Target: immunity protein Imm33 domain-containing protein, from *Paraburkholderia*

Target sequence: MSRENHPDDAMRTVCARFGATFAGCDMSLKVGISRNVGEGVRPIHGIRLEPEGDTCGWYIWAGEFRDDLDFFVPLHAAHLHQWAPLVVPYLGLARGWRFLITETYEDVWLDPQPPF

Starting binder sequence: QREREERRKYFRRLRTSAYTPLIKLYFLYLTGKKSPEETRKLAKEYEKRIKAYLAIIDKLEAQ

Predicted complex (target, then binder):
């Protein structure tokens, strides 16, 4: 019954707002996330890479990217409802898409070809 | 004013995307596809290339 408030309605709304195809996200899979996302650091960045193993392909961080090996930790995507609810509506974007968000700002785009 | 904001957004996206190769490298490490030692070595090389690219972007934005 599509008339009920479906859990991924917010994800479909974000995808439609930016002209992006809705891919969805299996919330039982893992994301890579920096610890400072849950601490209120802004802005929050995300990029969706090719899913691999038990990941849905999302890598999420706040503020400046840090090149430490322990910067990203694995987290089941379903835990984002508690850890970082702000990012959840963006998780339905397809591989190659990025977001940059705060409570009052959003930008969503398809990542251009990297320089290398 | 609107054109200036769109131009700033364009260059911000380029700068953010310049880090994609480094993020991809780190998730290979996170998923067990690369050792910590190999990852650190490549990360140093990637950082040099990213820095050079960011300098080019800075010059383009200043025009």
């Amino acid at each position: 019954m599509s008339r009920e408030n479906h859990p991924d309605d917010a994800m479909r709304t974000v995808c439609a707002r930016f002209g992006a195809t809705f891919a969805g996200c299996d919330m039982s899979l893992k994301v890579g996330i920096s610890r400072n996302v849950g601490e209120g650091v802004r802005p929050i960045h995300g990029i969706r890479l090719e899913p691999e193993g038990d990941t849905c392909g999302w890598y999420i961080w706040a503020g400046e990217f840090r090149d430490d090996l322990d910067f990203f930790v694995p987290l089941h995507a379903a835990h984002l409802h508690q850890w970082a609810p702000l990012v959840v509506p963006y998780l339905g974007l397809a591989r190659g898409w990025r977001f940059l968000i705060t409570e009052t700002y959003e930008d969503v785009w398809l990542d251009p070809q990297p320089p290398f | 004013q609107r054109e200036r904001e769109e131009r700033r957004k364009y260059f911000r996206r380029l700068r953010t995307s310049a880090y994609t190769p480094l993020i991809k490298l780190y998730f290979l490490y996170l998923t067990g596809k690369k050792s910590p030692e190999e990852t650190r070595k490549l990360a140093k090389e990637y950082e040099k290339r990213i820095k050079a690219y960011l300098a080019i972007i800075d010059k383009l934005e200043a025009q």

All structures and effects reported here were computed, not measured; they are likely, but remain unverified.

## Variant 1: R49→Y

R49 sat on the binder's second helix, where it lay against F116, the last residue of the target. The change put an aromatic ring in place of a long, charged side chain. It was predicted to be harmless, with no clear gain, so the starting design remained the best design so far. Y49 still rested on F116, and nearby Y46 lost its contact there while Y53 gained one. One contact at this edge seems to have been exchanged for another.

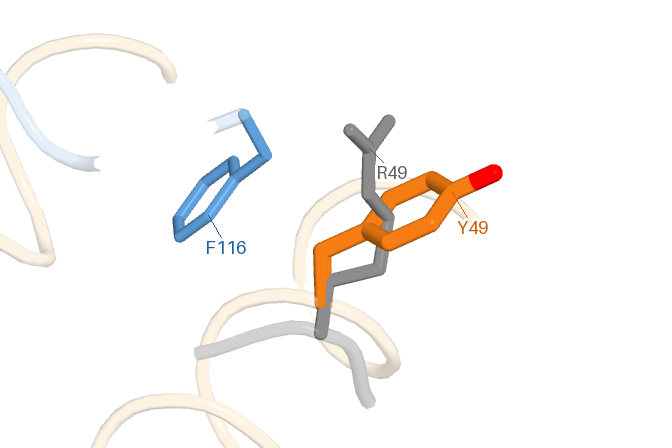
Binder change R49→Y beside target residue F116, with the old side chain in gray, the new one in orange and the target in blue. The close-ups each come from a single predicted structure, whose polar contacts are dashed; the discussion ignores those that don't recur across predictions.

## Variant 2: R13→F

R13, on the first helix, formed a salt bridge with target D107 and lay against W109. Phenylalanine kept the bulk but removed the positive charge. The variant was a far poorer predicted binder and was not kept. The model no longer placed the binder reliably on the target, so no new contacts can be described. The likely reason is the loss of the charge that paired with D107.

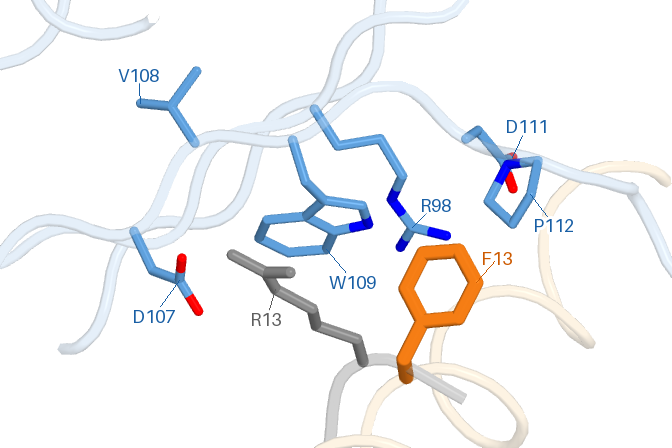
Binder change R13→F near target residues R98, D107, V108, W109, D111 and P112.

## Variant 3: T20→Y/P36→V

T20, on the first helix, touched I47 and hydrogen-bonded to R98 and D111 of the target. P36, at the start of the second helix, made only marginal contact with L69. Predicted binding was weaker with both changes in place, and the variant was dropped. Y20 reached I47 and L49 but no longer hydrogen-bonded to R98 or D111, while V36 stayed marginal. Losing those polar contacts may explain the result, though the two changes were not tested apart.

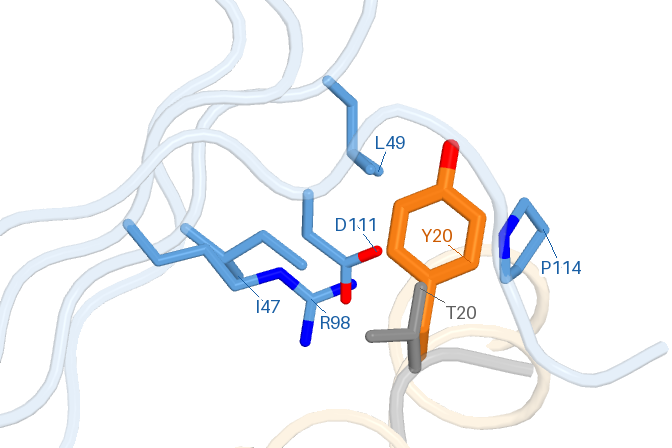
Binder change T20→Y near target residues I47, L49, R98, D111 and P114.

## Variant 4: S17→E

S17, on the first helix, hydrogen-bonded to target D111 and touched P112. Glutamate is longer and negatively charged. The change was predicted to be helpful, and this variant became the best design so far. E17 hydrogen-bonded to W109 and lay against R98, D111 and P112, despite bringing its negative charge close to that of D111. The longer polar side chain probably helped by reaching more of this surface.

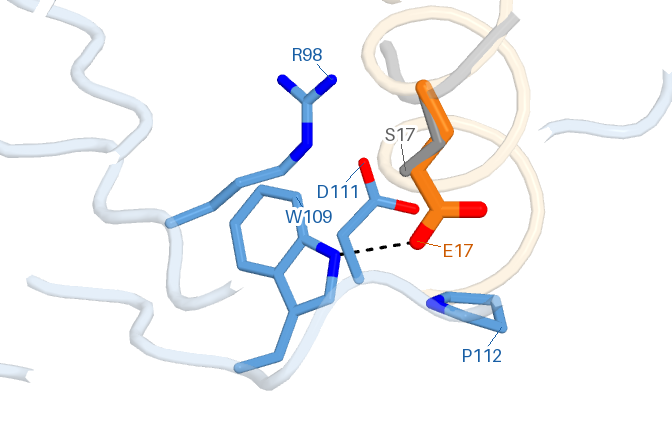
Binder change S17→E near target residues R98, W109, D111 and P112.

## Variant 5: I23→Y

I23, near the middle of the first helix, was surrounded by target residues I47, Y59, W61 and F65. Tyrosine added a ring and a hydroxyl group. Predicted binding was much weaker, and the change was rejected. Y23 kept I47, W61 and F65 but lost Y59. A large side chain with a polar tip was probably a poor fit for this mostly greasy site.

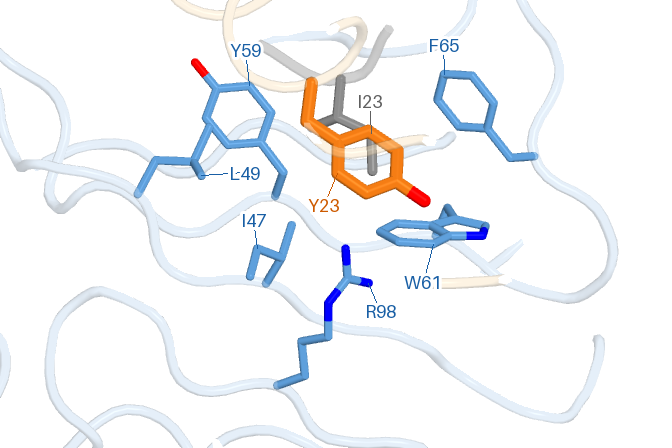
Binder change I23→Y near target residues I47, L49, Y59, W61, F65 and R98.

## Variant 6: Y26→N

Y26, one helical turn from E17's end of the site and beyond I23, touched F65, D67, D68, L69 and F72, and its side chain hydrogen-bonded to the backbone of D67. Asparagine is much smaller but still polar. The variant was a better predicted binder and became the best design so far. N26 made fewer contacts: a hydrogen bond to Y59, and packing against Y59 and F72. The count of neighbors does not explain the gain; a compact polar group may simply be easier to accommodate here.

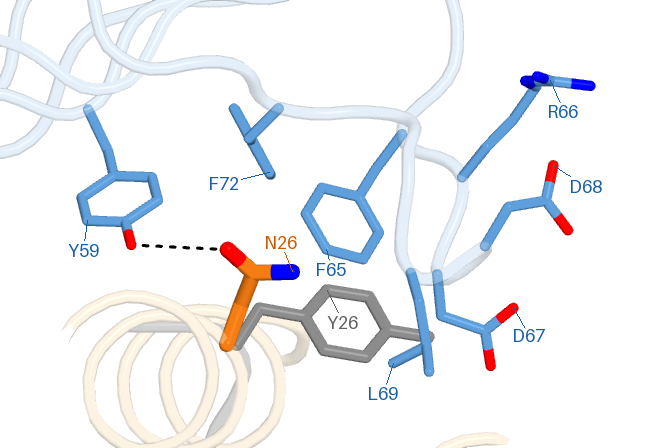
Binder change Y26→N near target residues Y59, F65, R66, D67, D68, L69 and F72.

## Variant 7: K24→P/F27→W/R49→Y

K24 made only slight contact with L49 and P114 of the target. F27, also on the first helix, lay against L49, E52, T55 and Y59, and its backbone hydrogen-bonded to Y59. R49 touched F116. Together the three changes were predicted to be very harmful, and none was kept. P24 met L49 and F116, W27 shifted toward G32 and P74 while losing L49 and E52, and Y49 had no steady contact. Proline disfavors the middle of a helix, which may have contributed, but the changes were not separated.

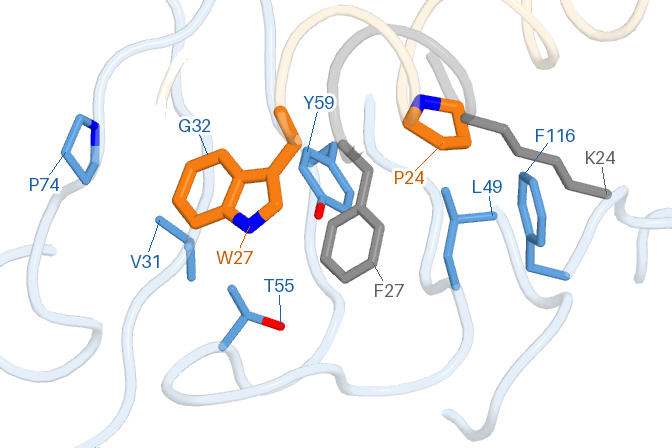
Binder changes K24→P and F27→W near target residues V31, G32, L49, T55, Y59, P74 and F116.

## Variant 8: K9→R/F27→K

K9, near the start of the first helix, touched target D107. F27 had the contacts described in the previous variant. Predicted binding was stronger with this pair, which was carried forward as the best design so far. R9 stayed against D107. K27 formed a salt bridge with E52, hydrogen-bonded to the backbone of E50 and kept L49 and Y59. A positive charge beside acidic E50 and E52 is a plausible benefit, although the pair was not split.

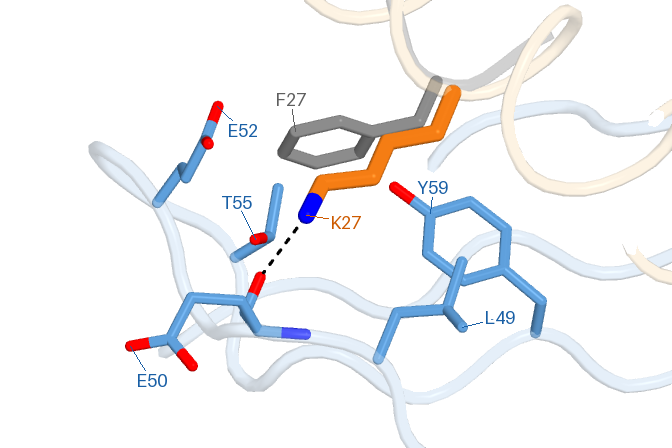
Binder change F27→K near target residues L49, E50, E52, T55 and Y59.

## Variant 9: Y29→D/T39→L

Y29, late in the first helix, and T39, on the second, both lay against target L69. The variant was a far poorer predicted binder and was set aside. D29 and L39 still touched L69, so the contact list alone does not account for the drop. One possibility is that a charged aspartate suits greasy L69 less well than tyrosine, but the effect of T39→L is unknown.

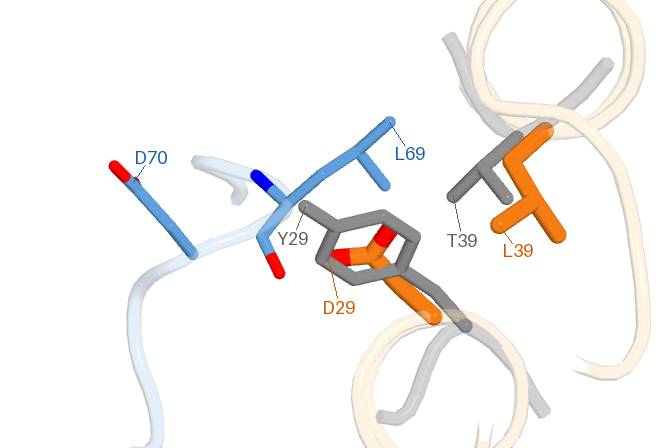
Binder changes Y29→D and T39→L near target residues L69 and D70.

## Variant 10: I23→W/Y29→V

By now I23 touched F72 as well as I47, Y59, W61 and F65, and Y29 still lay against L69. Changing both was predicted to be very harmful, so the best design so far stood. The binder shifted on the target: W23 kept only W61 and F72, V29 had no steady contact, and R12 lost its salt bridge with D107. Tryptophan may be too large for the site around position 23, though the loss of Y29 could also have mattered.

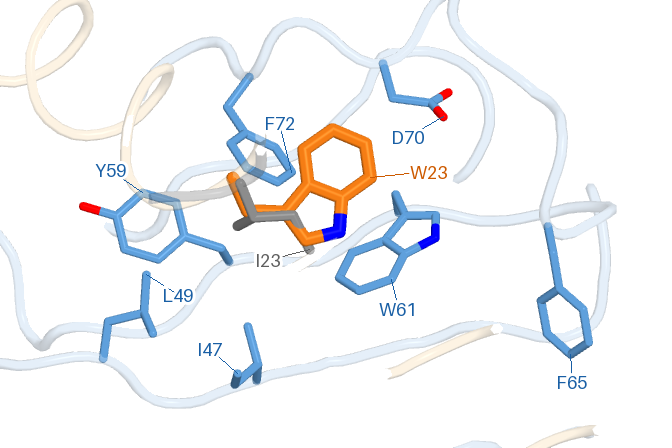
Binder change I23→W near target residues I47, L49, Y59, W61, F65, D70 and F72.

## Variant 11: T16→S

T16, on the first helix, lay against target W109. Serine kept the hydroxyl group and removed a methyl group. There was no clear change in predicted binding, and the variant was not adopted. S16 hydrogen-bonded to H45, its backbone hydrogen-bonded to R98, and it stayed on W109. Elsewhere, R12 lost its salt bridge with D107, which may have offset these additions.

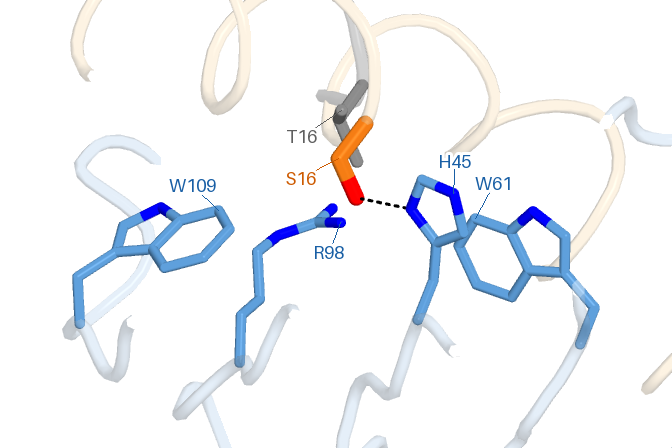
Binder change T16→S near target residues H45, W61, R98 and W109.

## Variant 12: R9→I/E17→Q/L22→M

R9 touched D107; E17 hydrogen-bonded to W109, lay against R98 and P112, and sat near like-charged D111; L22 touched F65 and D67. The three changes together were predicted to be harmless, and the best design so far was unchanged. I9 made only faint contact with Y105 and D107, while Q17 and M22 kept the main contacts of the residues they replaced. Glutamine's similar length and polarity may explain why losing the charge at position 17 had no visible cost.

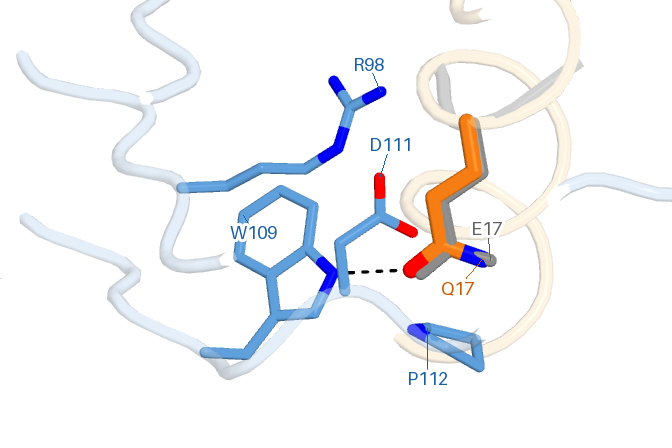
Binder change E17→Q near target residues R98, W109, D111 and P112.

## Variant 13: A43→L

A43, on the second helix, came only marginally near target D67. Leucine offered a larger greasy side chain. Predicted binding was essentially unchanged, and the alanine stayed. L43 now lay against D67 and L69, while L22 lost its contact with D67. The extra contact may have been offset by that loss.

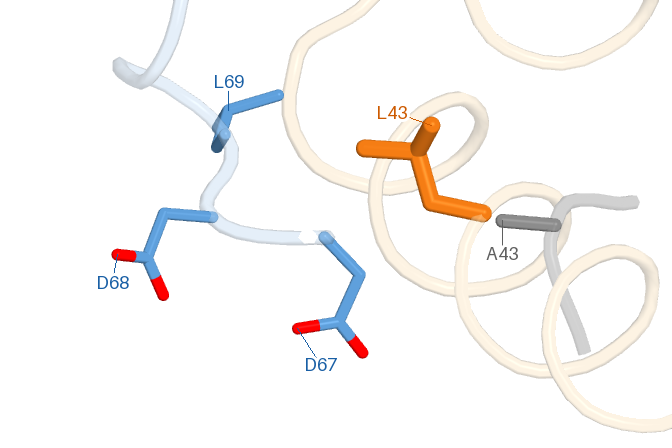
Binder change A43→L near target residues D67, D68 and L69.

## Variant 14: N26→Q/K27→R

N26 hydrogen-bonded to the backbone of target D68 and touched F72. K27 held its salt bridge with E52, its hydrogen bond to the backbone of E50, and its packing on L49, E52 and Y59. Both changes together were predicted to be harmless, with no gain to carry forward. Q26 and R27 preserved nearly all of these contacts, as might be expected when polarity and charge are retained.

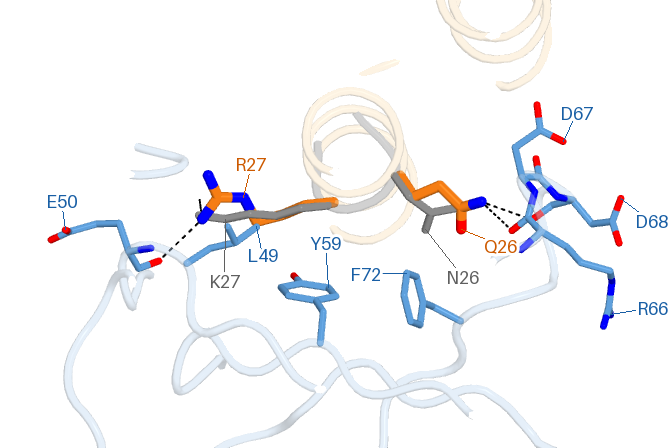
Binder changes N26→Q and K27→R near target residues L49, E50, Y59, R66, D67, D68 and F72.

## Variant 15: T16→S/I23→V/E47→L

T16 touched W109, I23 filled the site formed by I47, Y59, W61, F65 and F72, and E47, on the second helix, sat near like-charged D67. The combination was a better predicted binder and became the best design so far. S16 gained hydrogen bonds to H45 and R98, V23 kept Y59, W61 and F65, and L47 lay against R66 and D67. Removing a negative charge beside D67 may have helped. T16→S alone had made no clear difference, but the other two changes were not isolated.

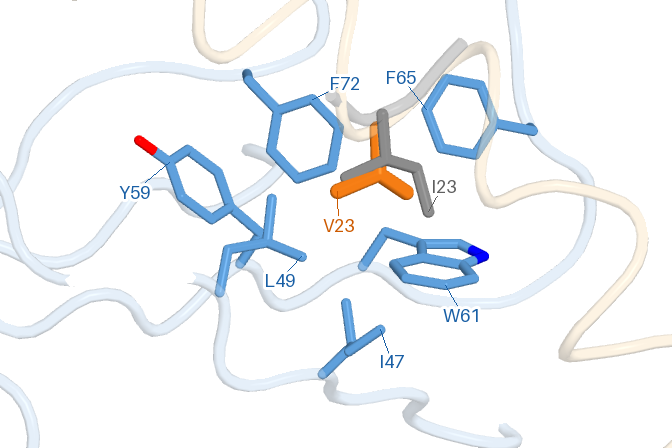
Binder change I23→V near target residues I47, L49, Y59, W61, F65 and F72.

## Variant 16: R9→M/S16→D/N26→Q

R9 touched D107, S16 had the H45, R98 and W109 contacts just described, and N26 touched F72. These three changes left predicted binding about the same and were not adopted. M9 stayed on D107, D16 lost H45 but kept R98 and W109, and Q26 added a hydrogen bond to the backbone of D68. R12 also regained its salt bridge with D107, so gains and losses may have balanced.

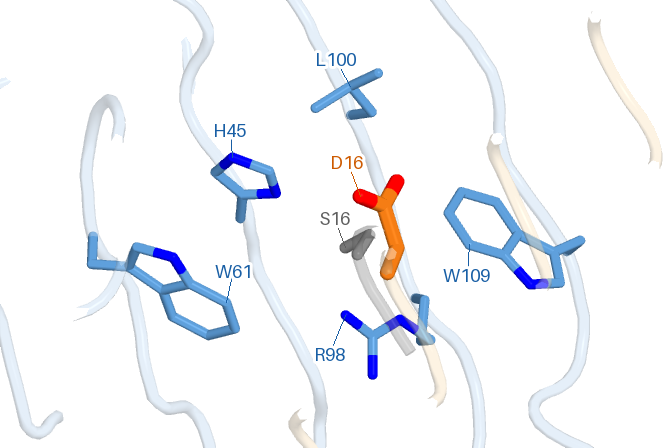
Binder change S16→D near target residues H45, W61, R98, L100 and W109.

## Final design

The overall best was variant 15, which combined K9→R, T16→S, S17→E, I23→V, Y26→N, F27→K and E47→L. It was a far better predicted binder than the starting design.

Final binder sequence: QREREERRRYFRRLRSEAYTPLVKLNKLYLTGKKSPEETRKLAKEYLKRIKAYLAIIDKLEAQ

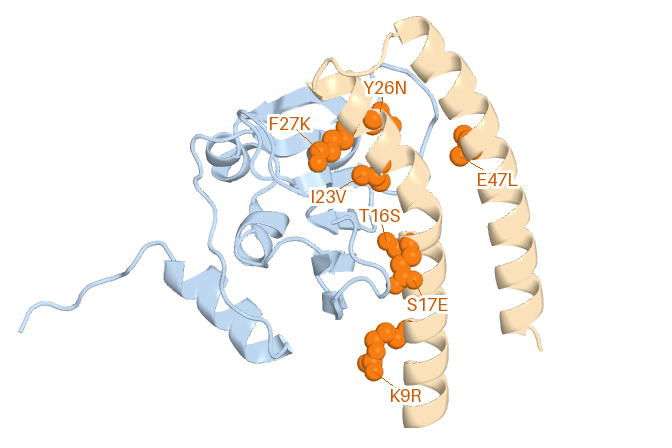
The whole final complex, with the target in pale blue, the binder in pale orange and the side chains that differ from the start as orange spheres.

## What this target wants from a binder

The predictions favor a first helix that carries most of the interface. Position 13 calls for a positive charge facing D107; phenylalanine there was very costly. Position 17 favors a longer polar side chain, glutamate or glutamine, near R98, W109 and P112. Position 20 seems best kept as threonine, since the variant with tyrosine was weaker, though it carried a second change.

Position 23 needs a compact, branched greasy side chain among Y59, W61 and F65. Isoleucine and valine both appeared in strong designs; tyrosine was clearly unfavorable, and tryptophan appeared in a much weaker pair. Position 26 favors small or medium polar side chains, asparagine or glutamine, over tyrosine. Position 27 suits lysine or arginine near E50 and E52, although the gain from lysine came alongside K9→R.

Tyrosine at position 29 looks worth keeping against L69: both variants that replaced it were much weaker, but each held another change. Proline at position 24 is a sensible thing to avoid, with the same caution. On the second helix, an uncharged side chain at position 47 may be preferable to an acid beside D67. Positions 9, 16 and 43 appear more tolerant, so the predictions give little reason to expect large gains there.